The target is thioredoxin from Smittium: MNQACRFSSSKANEQGGSIIHVTQKTFKDSVLESKVPTIVDFYADWCGPCRMLTPILESSIKENGNVNLAKVDTEAEHELALHYGITSLPTVIAFVNGEPTESFIGFKNKEFLASFIEKVSGK

The starting binder is a nanobody, numbered sequentially along its chain: QVQLVESGGGLVQAGGSLRLSCAASGITGSINSMAWYRQDPGKQRALVARILNGGATAYDDSVKGRFTISRDNAKNTVHLQMNSLKPEDTAVYYCNAVTEDPYKFYWGQGTQVTVSS

Structure prediction before any mutation:
């Protein structure tokens, strides 16, 4: 992994391509106030489609490099999930300048994810 | 096609109340949730309150105990009862609806709420 010592589960990368875990307490600073477009993956460990999506999504974020990924464990962050109306998993919502823009629910393949991330990045 | 129409905004003195209403039309599938956001000049829209299809609610901390979100089950209509208003509540308030399939956010045009000292 490139520069593994720079990955932090709680810190967003200002250049893009980072993958972090966020909580209700860190969501504002890491997602809403981020200067980099940030895709939020609302997931749970028991969710089969989530387990299938996560590695493909993470790989696609790293390949693109211009968008961050924030992962929210809905079992730990019930209030945050409620705040954004999350009722089905996985739910993926892109935030740009603090506002939700693009989103989807359920498993998507690598080609879909590459296109989705490109659209979010503005390229 | 999808329209969200807000009403009920206006000028009110501090300590007073307003009731915002929003009707969603043109939605052919299920609404996952409806919400109210606010926008201050030069800032991004921020969530004020959300109500899910099943009735669960969420509020921003600054409005808990003062604002109540409710939904008319028969009519894709959401209300925000705003009590004990403060000058800090002055903002443009936007109605939001989130659909399930496609999972998409829709916005109204906004309604001004102004709270005078």
């Amino acid at each position: 992994m490139n520069q593994a010592c720079r990955f932090s589960s709680s810190k967003a990368n200002e250049q893009g391509g980072s993958i972090i875990h966020v909580t209700q307490k860190t969501f504002k600073d890491s997602v809403l106030e981020s200067k980099v477009p940030t895709i939020v993956d609302f997931y749970a460990d028991w969710c089969g489609p989530c387990r299938m999506l996560t590695p493909i999504l993470e790989s696609s974020i790293k390949e693109n490099g211009n968008v961050n990924l924030a992962k929210v464990d809905t079992e730990a962050e019930h209030e945050l999930a409620l705040h954004y109306g999350i009722t089905s998993l996985p739910t993926v919502i892109a935030f740009v300048n603090g506002e939700p823009t693009e989103s989807f629910i359920g498993f998507k393949n690598k080609e879909f994810l590459a296109s989705f991330i490109e659209k979010v990045s503005g390229k | 096609q999808v329209q969200l129409v807000e009403s009920g905004g206006g000028l009110v003195q501090a300590g007073g109340s307003l009731r915002l209403s929003c009707a969603a039309s043109g939605i052919t599938g299920s609404i996952n949730s409806m919400a109210w956001y606010r926008q201050d000049p030069g800032k991004q829209r921020a969530l004020v309150a959300r109500i899910l299809n099943g009735g669960a609610t969420a509020y921003d901390d600054s409005v808990k105990g003062r604002f109540t979100i409710s939904r008319d089950n028969a009519k894709n209509t959401v209300h925000l009862q705003m009590n004990s208003l403060k000058p800090e509540d002055t903002a443009v308030y936007y109605c939001n609806a989130v659909t399930e399939d496609p999972y998409k956010f829709y916005w109204g045009q906004g309604t001004q709420v102004t709270v005078s000292s």

Every structure and every change in binding here comes from a model, and nothing has been tested at the bench.

What does A58L do to the starting nanobody, the first parent, whose Ala58 in CDR2 rests against target Leu82 and His83? Computed binding goes down, and the model cannot place the variant reliably. Leucine may be too bulky to sit so close to the target's helix.

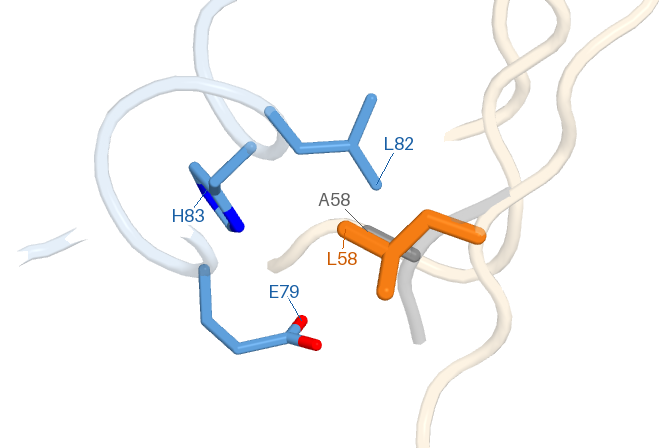
A58L is shown with the old side chain in gray, the new one in orange, and target Glu79, Leu82 and His83 in blue. Each close-up shows one of several predicted models, with close polar atoms joined by dashes; a bond that most other predictions lack is treated as absent in the text.

How do T57I, Y103L and F105D fare together? Thr57 in CDR2 grazes target Leu82. In CDR3, Tyr103 hydrogen-bonds to the backbone of target Tyr84, lies against target Thr91, Ile93, Ser103 and Ile105, and bonds to that serine through its own backbone. Nearby, Phe105 covers target Ile93 and Pro100. The variant is far less likely to bind, by the model, and has no dependable pose. Putting aspartate against a nonpolar patch is a plausible cost, though the edits cannot be separated.

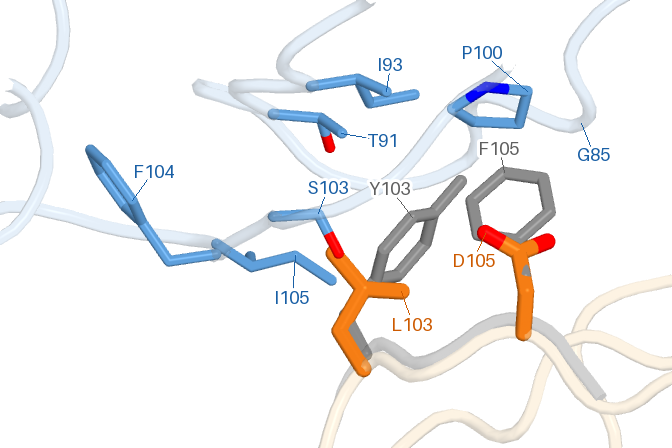
Y103L and F105D are overlaid on the parent's pose near target Ile93, Pro100 and Ile105.

What happens with L52T, where the CDR2 leucine leans on target Leu82 and Gly85? Computed binding falls, and the binding geometry becomes uncertain. Threonine, shorter and more polar, probably covers this surface less well.

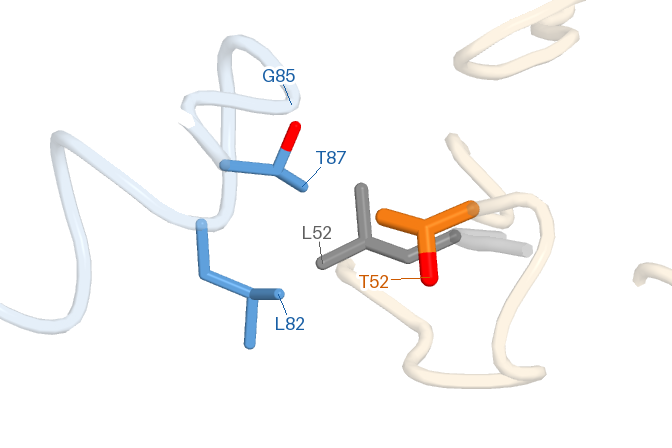
L52T appears beside target Leu82, Gly85 and Thr87.

And if L52N puts an amide at that same contact? Computed binding drops steeply, with no clear pose. Asparagine is close to leucine in size, which suggests that nonpolar character matters here.

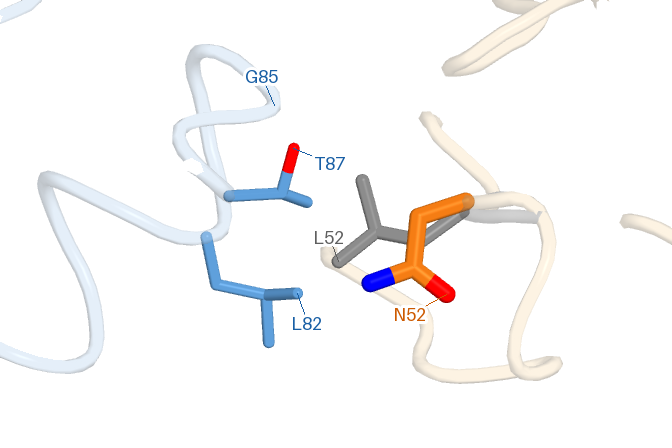
L52N is laid onto the parent's pose by target Leu82, Gly85 and Thr87.

What about L52K, which offers target Leu82 and Gly85 a longer, charged chain? By the model, binding is much less likely, and again no placement is convincing. Lysine's carbon chain presumably cannot make up for partly burying its charge.

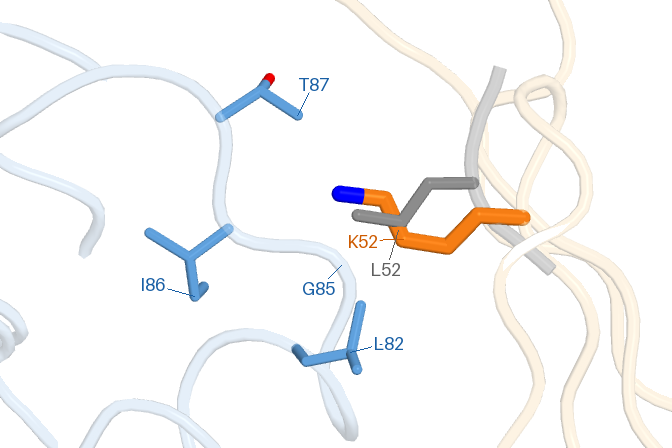
L52K is drawn with target Leu82, Gly85, Ile86 and Thr87.

What follows from combining R50N, Y103L and F105L? Arg50 in CDR2 hydrogen-bonds to the backbone of target His83 and contacts target Tyr84, while the two CDR3 rings meet the patch around target Ile93. Computed binding goes far down, leaving no trustworthy pose. Shortening all three side chains may remove too much contact, but each edit's share is unknown.

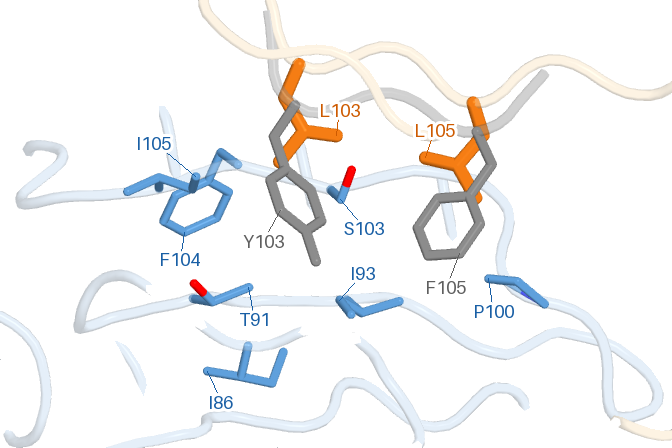
Y103L and F105L are superimposed on the parent's pose near target Thr91, Ile93 and Pro100.

How does R50N behave alongside L52I and Y103T? The old residues span the target from Leu82 to Gly85 and across to the strands bearing Ile93 and Ser103. This variant is also far less likely to bind, by the model. Without a reliable structure, the loss cannot be traced to any one edit.

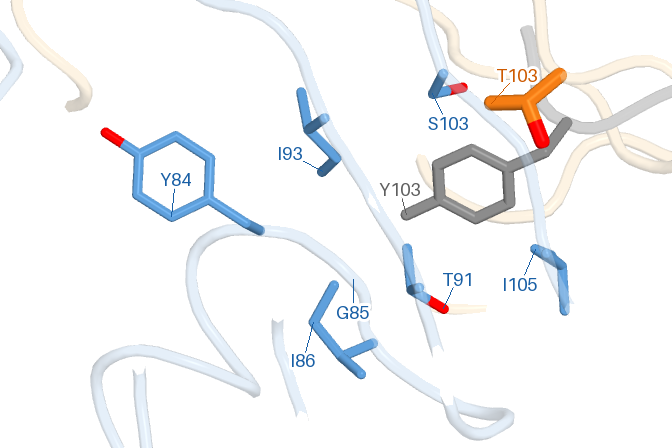
Y103T is shown among target Tyr84, Thr91, Ile93 and Ser103.

What is the effect of A56G, at a CDR2 alanine that only brushes target Leu82? Computed binding holds about level, and the parent stays. Glycine makes no lasting contact, so the methyl group seems to contribute little.

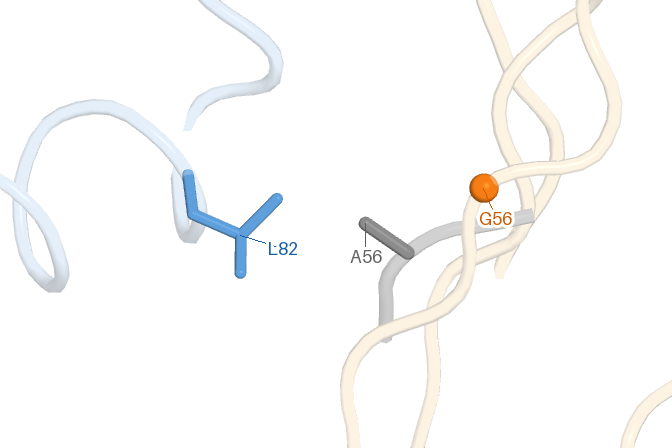
A56G appears near target Leu82.

What comes of E100Q, which neutralizes a CDR3 glutamate lightly touching target Ile105? The variant is about as likely to bind, by the model, and is not kept. Gln100 skims target Thr87, Ser88 and Ile105, while binder Tyr103 loses its hydrogen bond to target Tyr84. Neither that bond nor the charge appears decisive.

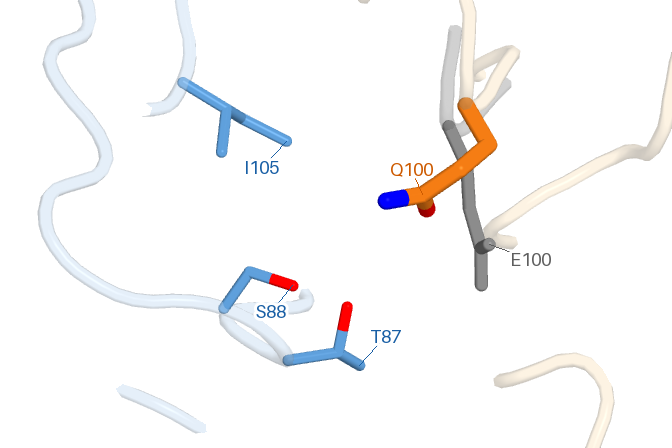
E100Q is drawn with target Thr87, Ser88 and Ile105.

How does Y59L fare, given that Tyr59 in CDR2 just reaches target His83? Computed binding is essentially unchanged, so tyrosine remains. Leucine has no steady partner on the target, consistent with a peripheral position.

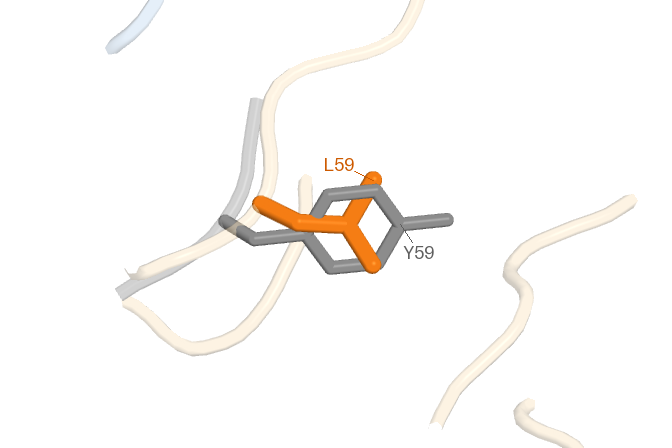
Y59L is shown with no target residue close enough to draw.

What does F105V do on its own, where the binder's ring lies over target Ile93 and Pro100? Down goes computed binding, by a wide margin, and the pose is unresolved. Since valine is also nonpolar, the patch probably calls for the reach or broad face of a ring.

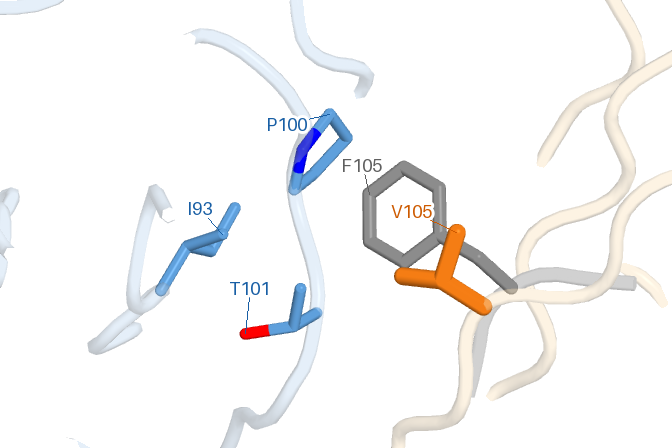
F105V appears beside target Ile93, Pro100 and Thr101.

What if N32R replaces the CDR1 asparagine that hydrogen-bonds to target Thr87 and the backbone of target Gly85? The model finds binding far less likely and settles on no pose. A long, charged side chain may not fit against this target loop.

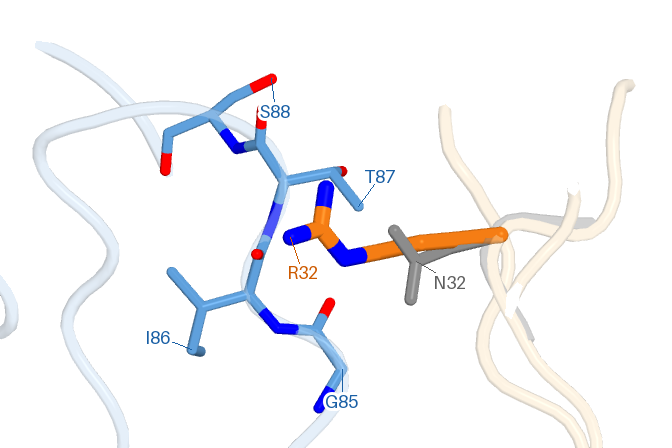
N32R is overlaid on the parent's pose by target Gly85, Ile86, Thr87 and Ser88.

How do R50L, T57V and A58R act together in CDR2? Arg50 bonds to the backbone of target His83, Thr57 grazes target Leu82, and Ala58 sits against both. Computed binding goes down sharply, with no credible placement. Losing arginine's hydrogen bond and crowding position 58 could each contribute.

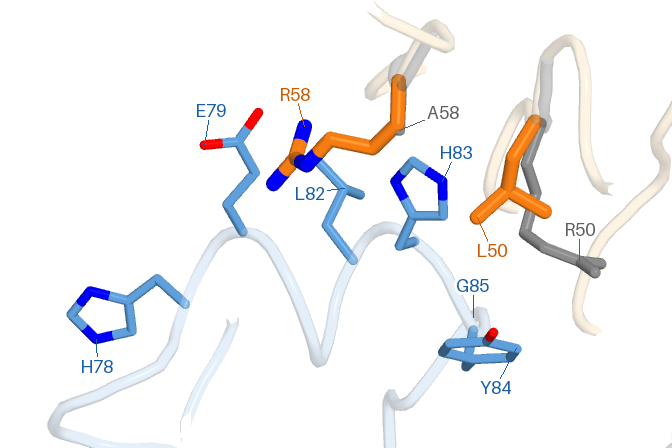
R50L and A58R are laid onto the parent's pose near target Glu79, Leu82, His83 and Tyr84.

What does V98L change, at a CDR3 valine with no steady target contact? Computed binding goes up, and this variant becomes the parent. Leu98 lightly touches target Tyr84 and Gly85. Its extra length may fill a gap, although such faint contacts do not fully explain the gain.

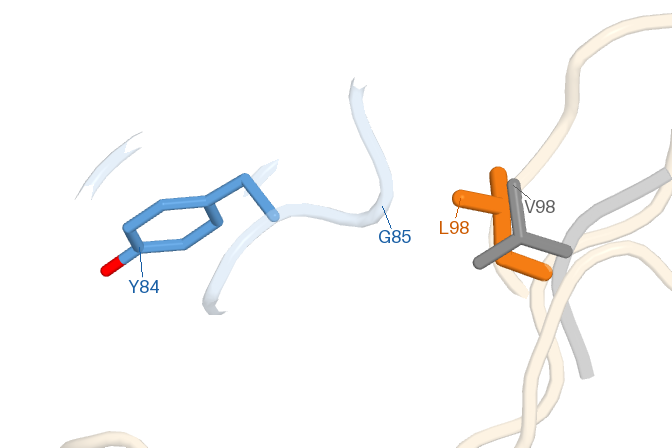
V98L is drawn with target Tyr84 and Gly85.

What happens when N32S, L52F and F105W are added? In this parent, Asn32 hydrogen-bonds to the backbone of target Gly85, Leu52 meets target Leu82 and Gly85, and Phe105 covers target Ile93 and Pro100. The variant is more likely to bind, by the model, and all three edits carry forward.

The nanobody shifts on the target. Ser32 has no steady contact, Phe52 adds target Thr87 to leucine's partners, and Trp105 lies against target Tyr84. Framework Tyr37 now contacts target His83 and hydrogen-bonds to its backbone, while binder Arg50 gains a bond to the backbone of target Leu82. In exchange, framework Gln44 and Arg45 give up contacts with target Leu32, Asn97 and Glu99. The larger rings may favor this new seating, but no single edit can take the credit.

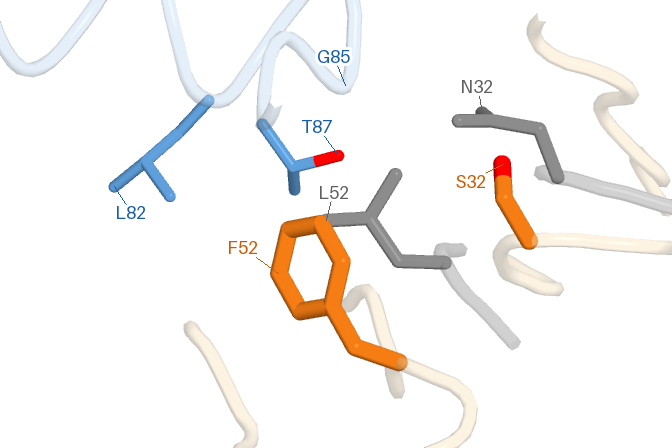
L52F and N32S appear with target Leu82, Gly85 and Thr87.

How does the new parent respond to Y103P? Its Tyr103 contacts target Tyr84, Ile93 and Pro100, hydrogen-bonds to the Tyr84 backbone, and uses its own backbone to bond to target Ser103. Computed binding goes up greatly, making this variant the parent.

Pro103 keeps the backbone bond and nestles against target Ser103, Phe104 and Ile105. Next door, binder Lys104 gains a hydrogen bond to the backbone of target Thr101 and a salt bridge with target Glu102. Binder Gln44 now leans on target Leu32, while binder Glu100 loses its packing with target Ile105. Proline restricts the backbone, so it may hold CDR3 in a shape that matches this strand, which leucine or threonine would not enforce.

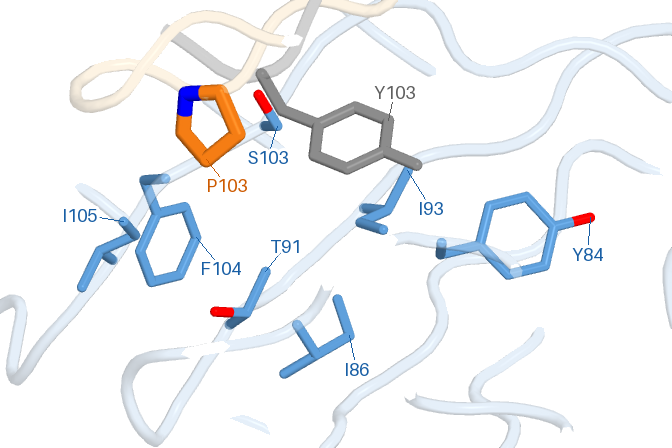
Y103P is shown among target Tyr84, Ile93, Ser103, Phe104 and Ile105.

What does L98K do, now that binder Leu98 rests on target Gly85? Computed binding falls a long way, so leucine stays. Lys98 contacts target Tyr84 and Gly85 and hydrogen-bonds to the latter's backbone. Binder Glu100 gains bonds to target Thr87 and Ser88, and binder Asp101 meets target Ile105, but the salt bridge from binder Lys104 to target Glu102 disappears. That loss, or the cost of taking lysine's charge out of water, may outweigh the added contacts.

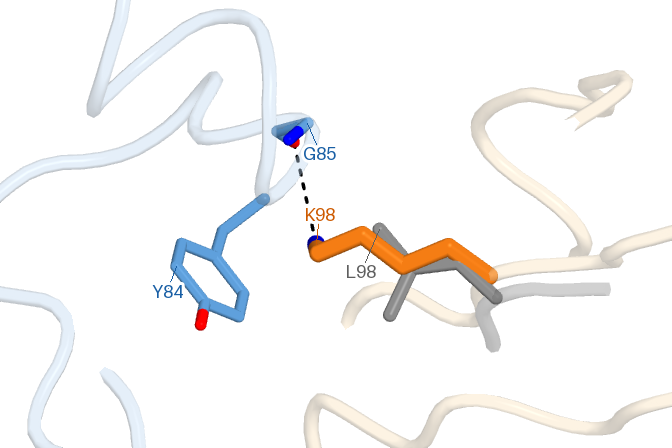
L98K is drawn beside target Tyr84 and Gly85.

What about A58D, where the parent's alanine sits against target Leu82? Binding becomes far less likely, by the model, and no firm pose emerges. A carboxylate is probably a poor neighbor for leucine in a tight space.

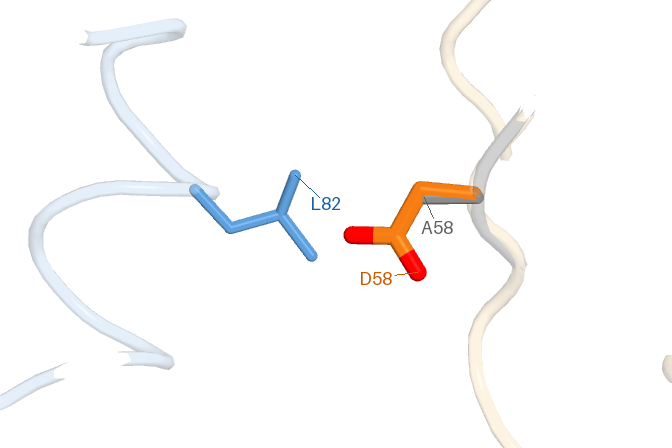
A58D is superimposed on the parent's pose next to target Leu82.

How does R50F fare, when binder Arg50 hydrogen-bonds to the backbones of target Leu82 and His83 and lies against target Gly85? Computed binding goes down heavily, and the model cannot position the variant with confidence. Phenylalanine cannot donate hydrogen bonds to backbone carbonyls, which is the likely reason.

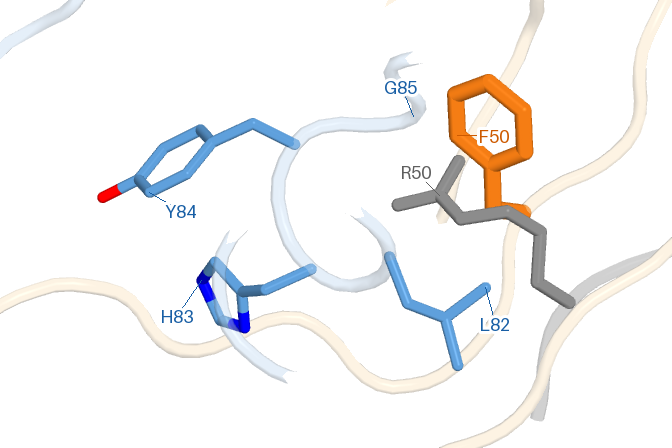
R50F appears with target Leu82, His83, Tyr84 and Gly85.

The best design carries N32S, L52F, V98L, Y103P and F105W, and its computed binding is far above that of the start: QVQLVESGGGLVQAGGSLRLSCAASGITGSISSMAWYRQDPGKQRALVARIFNGGATAYDDSVKGRFTISRDNAKNTVHLQMNSLKPEDTAVYYCNALTEDPPKWYWGQGTQVTVSS

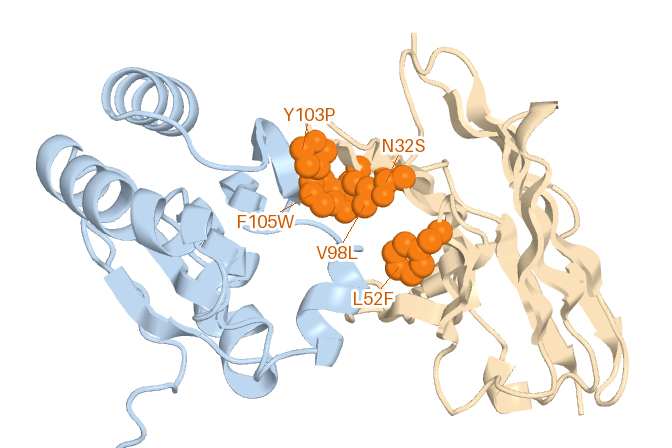
The final complex shows the target in pale blue and the binder in pale orange, with side chains that differ from the start as orange spheres.

The predictions favor a binder that grips two parts of this target. Along target Leu82 to Thr87, they favor hydrogen-bond donors for the exposed backbone, supplied by binder Arg50 and Tyr37. Around these belong nonpolar binder residues: Leu47, a sizeable one such as phenylalanine at 52, a small alanine at 58 and leucine at 98. Along target Thr101 to Ile105, they favor proline at binder position 103, with Lys104 paired to target Glu102. Between the two regions, a large aromatic at binder position 105 fits well, and in the final model tryptophan spans target Tyr84, Ile93 and Pro100.

On the binder, the predictions argue against polar or charged residues at 52, bulk or negative charge at 58, arginine at 32, lysine at 98, a small side chain at 105 and the loss of Arg50. They are largely indifferent to the edits tried at 56, 59 and 100.